Researcher: The target is a bacterial KaiB domain protein: MSNYLLRLYITGNSLNSQRAIANLLKLCREELNNKYQVEIIDVLEEPARAEREKILVTPTLIKQLPPPLQRIIGDLSNRENVICGLDLIDQ

The starting binder is a nanobody, numbered sequentially along its chain: DVQLVESGGGLVQPGGSLRLSCAYSGSGVRILMVDWYRQAPGKERELVAGIFLPLNDPADSTNYADSVKGRFTISRDSAKNTVYLQMNSLKPEDTAVYYCNAEVLRGNIVYDYWGQGTQVTVSS

Structure prediction before any mutation:
Amino acid sequence: MSNYLLRLYITGNSLNSQRAIANLLKLCREELNNKYQVEIIDVLEEPARAEREKILVTPTLIKQLPPPLQRIIGDLSNRENVICGLDLIDQ
Amino acid sequence: DVQLVESGGGLVQPGGSLRLSCAYSGSGVRILMVDWYRQAPGKERELVAGIFLPLNDPADSTNYADSVKGRFTISRDSAKNTVYLQMNSLKPEDTAVYYCNAEVLRGNIVYDYWGQGTQVTVSS
């Protein structure tokens, strides 16, 4: 059984950040069956972390686990693009 | 720390209505989303409805299971720290224990919290 580690980088309370959080949580509840851990990192609060991870725009979603590392930019509103882009073919 | 208290369950005739409440509390955390789940005897727990709680604009984002669309409405009153599930046109198959679940941001990690549940029985 795979466990997903998902990190969403946001900027404050911007509209796109709030949309990305909502879309991510809905997708995780519906597609990943509680086999996931989500972190939300505000780049205004942790700029060094965002710089180290080379976050150039927000929102940016990183699938850290399972390998390989994958990224999607945007508010995650296109569910199929997120599923395909992060290879979330799940059981 | 984080507490969820459900209320509003009970016995109702088919076609009737109930409103469930989930009062949430917690200091030093952000409540991101509140969901209602239900579990009928002998069945798996299933998602019924969810509501995302933005800190400001935009409006709340809601979602529903197909089996309840058009009959149930999830909403919130942020002044009372409470999420509601208005259940209309109730059917016997809606009989279940209804659970409130919150996804809570503490630091950078999202955690799940669960209430103890409230029974809804739809019967003649």

All structures and binding outcomes here are computed, not measured in an assay.

Would the nanobody mutation Asp57 to Glu be predicted to bind better or worse than the starting design?

Modeller: Neither; it is predicted to bind about the same. This CDR2 position makes no steady target contact with either acid, so the longer side chain has little to offer. The binder's Tyr37 stops packing against the target's Arg29, at no apparent cost. Asp57 stays.

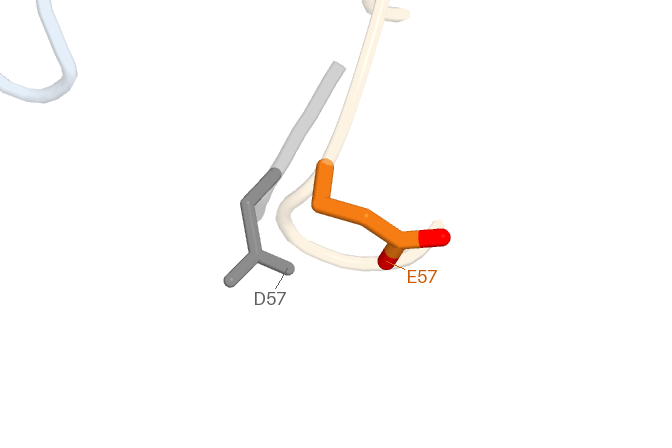
Asp57 to Glu, with the old side chain gray and the new one orange; target residues, blue in these close-ups, are too distant to appear. The close-ups each come from a single predicted structure, whose polar contacts are dashed; the text counts only contacts that most of the models share.

Researcher: Does Asn108 to Ser make a stronger or weaker candidate?

Modeller: Neither; the predictions look equivalent. In CDR3, Asn108 hydrogen-bonds to the target's Glu46, whereas serine bonds to Glu39. Both keep a backbone-to-backbone hydrogen bond with the target's strand at Ile40, which may matter more than the side chain. Asn108 stays.

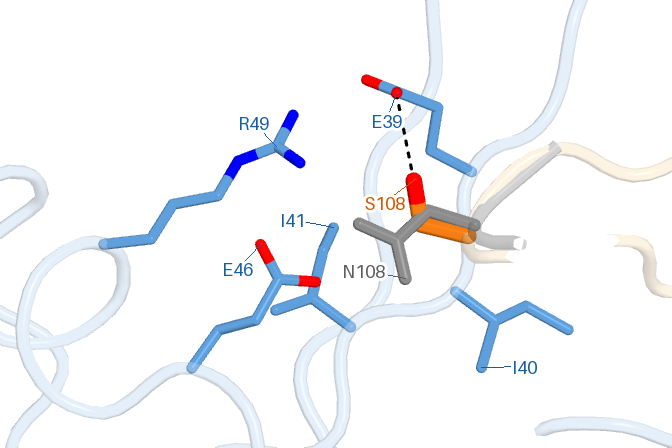
Asn108 to Ser, near target Glu39, Ile40 and Glu46.

Researcher: True or false: the Met33 to Glu mutant binds about as well as the starting design?

Modeller: True, as modelled. Met33, in CDR1, packs against the target's helical Leu25. Glutamate trades that hydrophobic contact for a salt bridge to the target's Arg29, with no net benefit, so methionine remains.

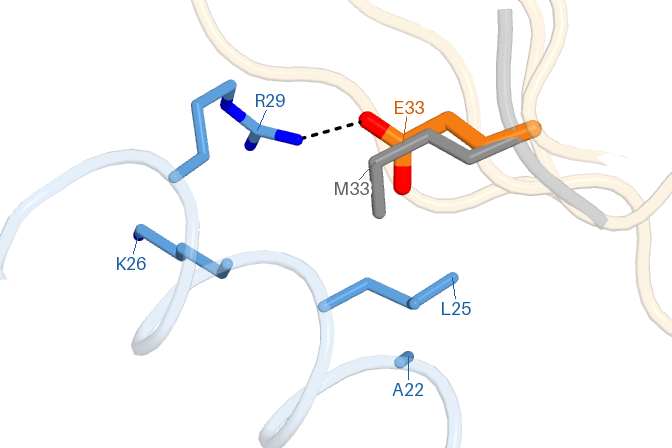
Met33 to Glu, near target Leu25 and Arg29.

Researcher: Is Phe52 to Val an upgrade?

Modeller: No, it is a predicted downgrade. The CDR2 ring lies across Gln18, Ile21 and Ala22 of the target's helix, and valine reaches only Ala22. Nearby contacts shift, including a new backbone hydrogen bond between binder Asp60 and target Lys26, but apparently cannot make up for the uncovered surface. Phe52 stays.

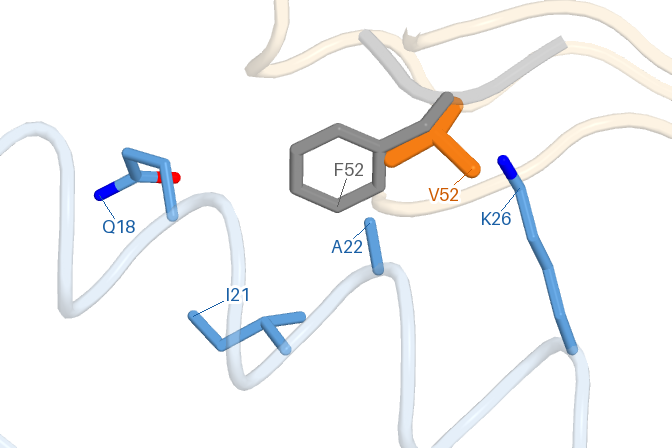
Phe52 to Val, near target Gln18, Ile21 and Ala22.

Researcher: Would Leu32 to Arg together with Pro54 to Gly bind better or worse?

Modeller: Far worse, by prediction, with no reliable bound arrangement to inspect. Leu32, in CDR1, had nestled against the target's Ile21 and Leu25, while Pro54, in CDR2, only grazed its Gln18. A charge on that hydrophobic patch is a plausible cause, but this mutant cannot separate the two mutations. The pair is dropped.

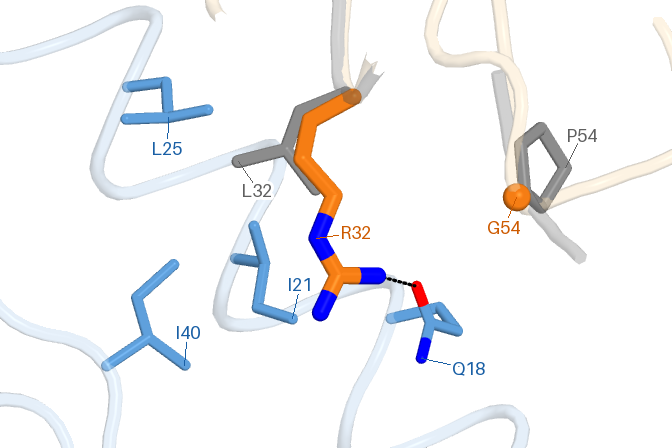
Leu32 to Arg and Pro54 to Gly, with target Gln18, Ile21 and Leu25.

Researcher: Is Met33 to Gln a stronger or weaker candidate?

Modeller: Neither; its computed binding seems equivalent. Glutamine only brushes the target's Leu25 and Arg29, and binder Tyr37 loses its packing on Arg29. Since glutamate was tolerated too, methionine's contact with Leu25 appears dispensable. The starting design remains the best so far.

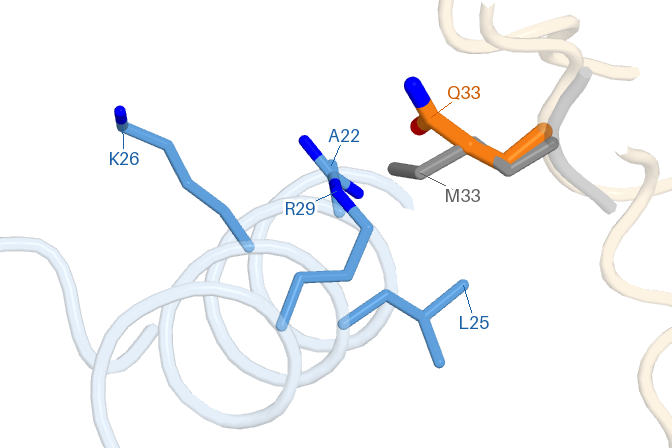
Met33 to Gln, near target Leu25 and Arg29.

Researcher: Suppose I claim that Pro58 to Phe leaves binding about equal. True or false?

Modeller: False; the mutant is predicted to bind better. Proline at this CDR2 position has no lasting target contact, while phenylalanine rests against the target's Ser14, Leu15 and Gln18. The ring probably helps by covering more of the helix. Binder Leu55 also gains a backbone hydrogen bond with target Gln18, and binder Ser61 bonds to target Lys26. This becomes the best design so far.

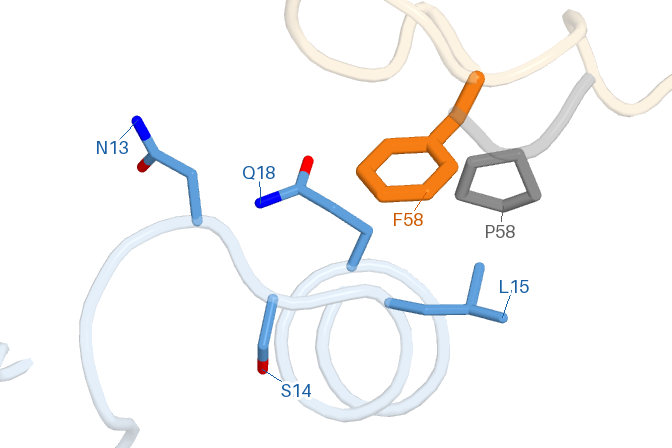
Pro58 to Phe, near target Ser14, Leu15 and Gln18.

Researcher: Is Leu105 to Pro an upgrade on that?

Modeller: No, the model makes it a downgrade. Leu105, in CDR3, packs against the target's Ile40, and proline loses that contact. It may also constrain the loop unfavorably. Binder Asn56 gains a hydrogen bond to the backbone of target Asn13, while the Ser61 bond goes. Leucine is retained.

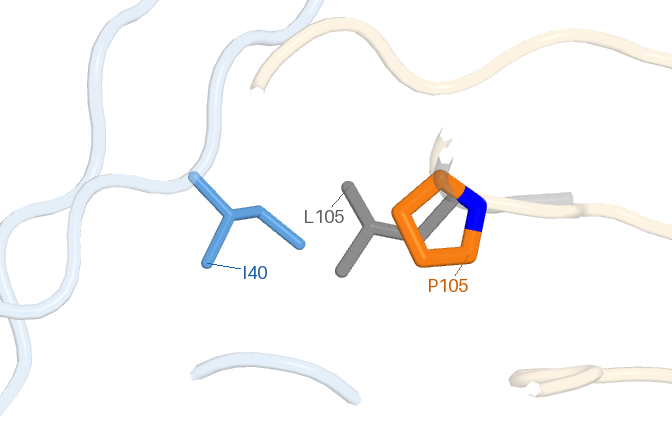
Leu105 to Pro, near target Ile40.

Researcher: With Phe58 in place, would Asn108 to Ser bind better or worse?

Modeller: Neither; predicted binding is about the same. The side chain again switches from the target's Glu46 to Glu39, leaving the backbone bond to Ile40 intact. Asn108 stays.

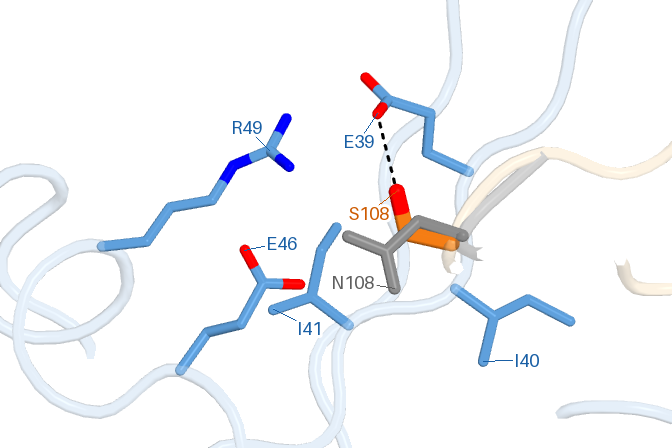
Asn108 to Ser, near target Glu39, Ile40 and Glu46.

Researcher: Does Asp112 to Gln give a stronger or weaker candidate?

Modeller: Stronger, the prediction suggests. This CDR3 aspartate formed a salt bridge with target Arg29 at the start, but in the best design so far it merely skims the target's Asn34 and Tyr36. The longer, neutral glutamine hydrogen-bonds to Tyr36, plausibly replacing an idle charge with a useful contact. Binder Asn56 also bonds to the backbone of target Asn13. Gln112 is carried forward alongside Phe58.

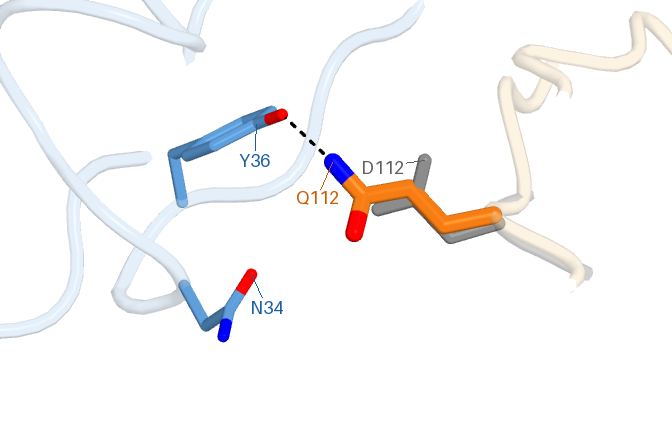
Asp112 to Gln, near target Asn34 and Tyr36.

Researcher: True or false: the Gly50 to Arg mutant and the best design so far bind about equally?

Modeller: False; its predicted binding is far worse. Gly50, in CDR2, sits just within reach of the target's Arg29. Arginine forms a salt bridge with the target's Glu30, but brings its own positive charge close to Arg29. Although other contacts form, binder Arg30 loses its hydrogen bond to target Gln18, and binder Leu32 leaves target Ile21. Repulsion and added bulk probably disturb the fit. Glycine stays.

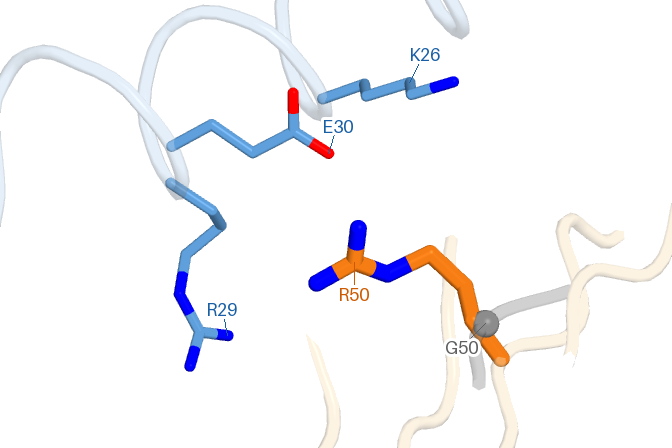
Gly50 to Arg, near target Lys26, Arg29 and Glu30.

Researcher: Is Asn108 to Ser an upgrade now that Gln112 is present?

Modeller: No, it is predicted to be a sideways move. Serine once more exchanges the target's Glu46 for Glu39 and preserves the backbone pairing with Ile40. Either acid seems an adequate partner, and the design is unchanged.

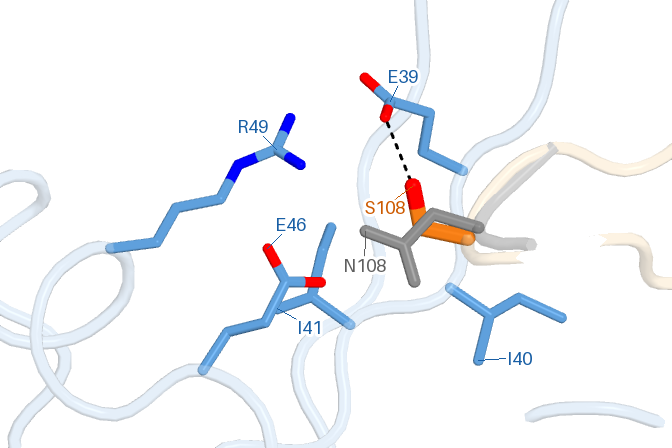
Asn108 to Ser, near target Glu39, Ile40 and Glu46.

Researcher: Would the binder's Arg30 to His bind better or worse?

Modeller: Worse, according to the model. This CDR1 arginine hydrogen-bonds to the target's Gln18, while histidine, probably too short, finds no steady partner. Binder Pro54 also loses its packing on Gln18, and binder Ser61 its bond to target Lys26. Arg30 is kept.

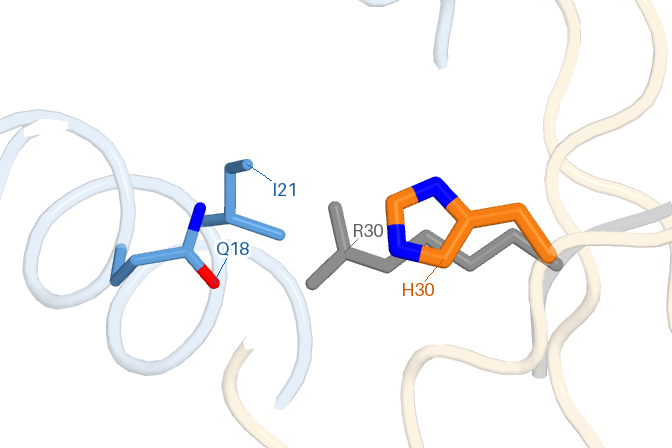
Arg30 to His, near target Gln18 and Ile21.

Researcher: Is Pro54 to Gly with Leu55 to Val a stronger or weaker candidate?

Modeller: Stronger, it seems from the prediction. The direct contacts do not explain why: glycine has less contact with target Gln18 than proline had, and valine keeps leucine's packing on target Asn13 and backbone bond with Gln18.

A more flexible CDR2 may settle differently. Binder Phe58 gains packing on target Arg19, and framework Asn63 on target Lys26. Binder Arg30 switches from Gln18 to Asn13, while Asn56 and Ser61 lose their hydrogen bonds. Neither mutation can be credited alone, and both are carried forward. Glycine's presence here also points to Leu32 to Arg as the likelier problem in the earlier pair.

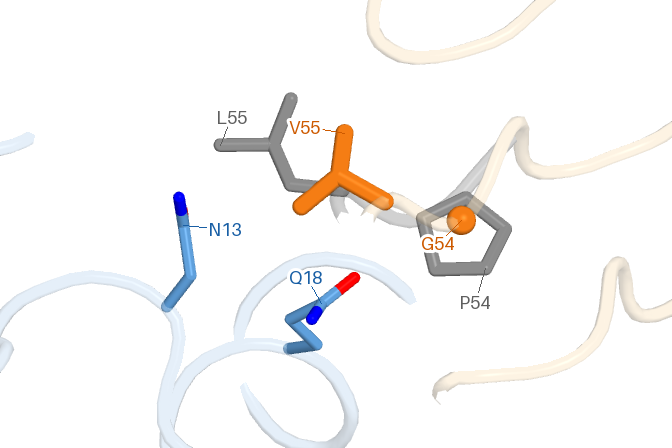
Leu55 to Val and Pro54 to Gly, near target Asn13 and Gln18.

Researcher: True or false: Asp35 to Asn with Asn108 to Tyr leaves binding about equal?

Modeller: True, in the prediction. Asp35, in CDR1, packs against the target's Arg29 and forms a salt bridge with it; neutral asparagine hardly reaches it. Tyr108 gives up the bond to target Glu46 but lies against Glu39 and Ile41, keeping the Ile40 backbone bond. Binder Glu103 gains packing on Arg29. Gains and losses may cancel, or each may be small. Neither mutation is kept.

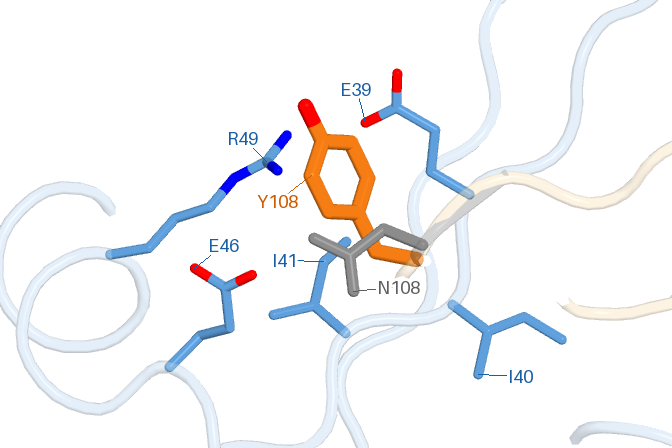
Asn108 to Tyr, near target Glu39, Ile40, Ile41 and Glu46.

Researcher: Is Asp35 to Glu with Phe58 to Tyr an upgrade?

Modeller: No, it is a computed downgrade. Glutamate keeps the salt bridge to target Arg29 but loses aspartate's packing against it. Tyrosine covers the same target Leu15, Gln18 and Arg19 as phenylalanine. The longer acid may fit less well, or the hydroxyl may be poorly accommodated, but the contacts do not settle which. Both are discarded.

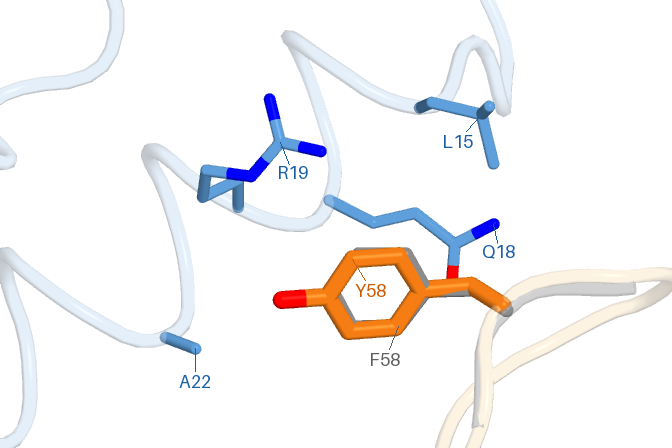
Phe58 to Tyr, near target Leu15, Gln18 and Arg19.

Researcher: Which design is best overall?

Modeller: The one carrying Pro54 to Gly, Leu55 to Val, Pro58 to Phe and Asp112 to Gln. It is predicted to bind far better than the starting design, with a confidently modelled interface.

Its sequence is: DVQLVESGGGLVQPGGSLRLSCAYSGSGVRILMVDWYRQAPGKERELVAGIFLGVNDFADSTNYADSVKGRFTISRDSAKNTVYLQMNSLKPEDTAVYYCNAEVLRGNIVYQYWGQGTQVTVSS

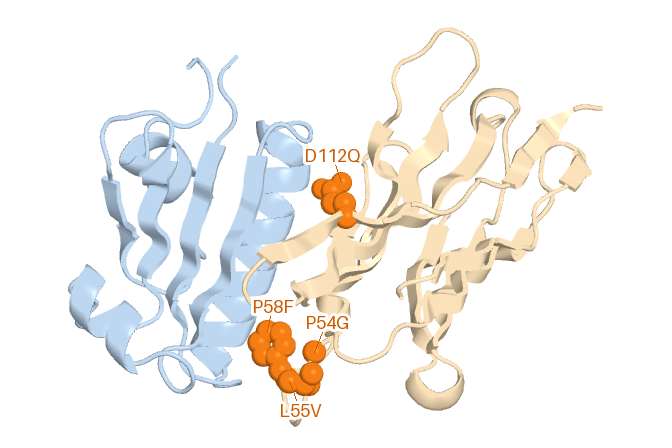
The final complex, with the target pale blue, the binder pale orange and side chains that differ from the start shown as orange spheres.

Researcher: What does this target want from a binder?

Modeller: The predictions favor hydrophobic cover along the target's helix from Leu15 to Leu25, supplied by the binder's Leu32, Phe52 and Phe58. Around the target's Asn13 and Gln18, they favor a long hydrogen-bond donor at binder position 30, and Gly54 with Val55 as a pair.

Along the target's strand, the binder's Asn108 and Val110 pair backbone to backbone with Ile40 and Val38. Leucine is preferred to proline at binder position 105, and glutamine at 112 reaches target Tyr36. Binder positions 33, 57 and 108 tolerated the alternatives tried.

Near the target's Arg29, the best design keeps tiny Gly50 and acidic Asp35, though extra salt bridges did not guarantee better predicted binding. The predictions argue against a bulky positive residue beside Arg29, against shrinking Phe52 or Arg30, and, less certainly, against placing a charge on the target's Ile21 and Leu25 patch through binder position 32.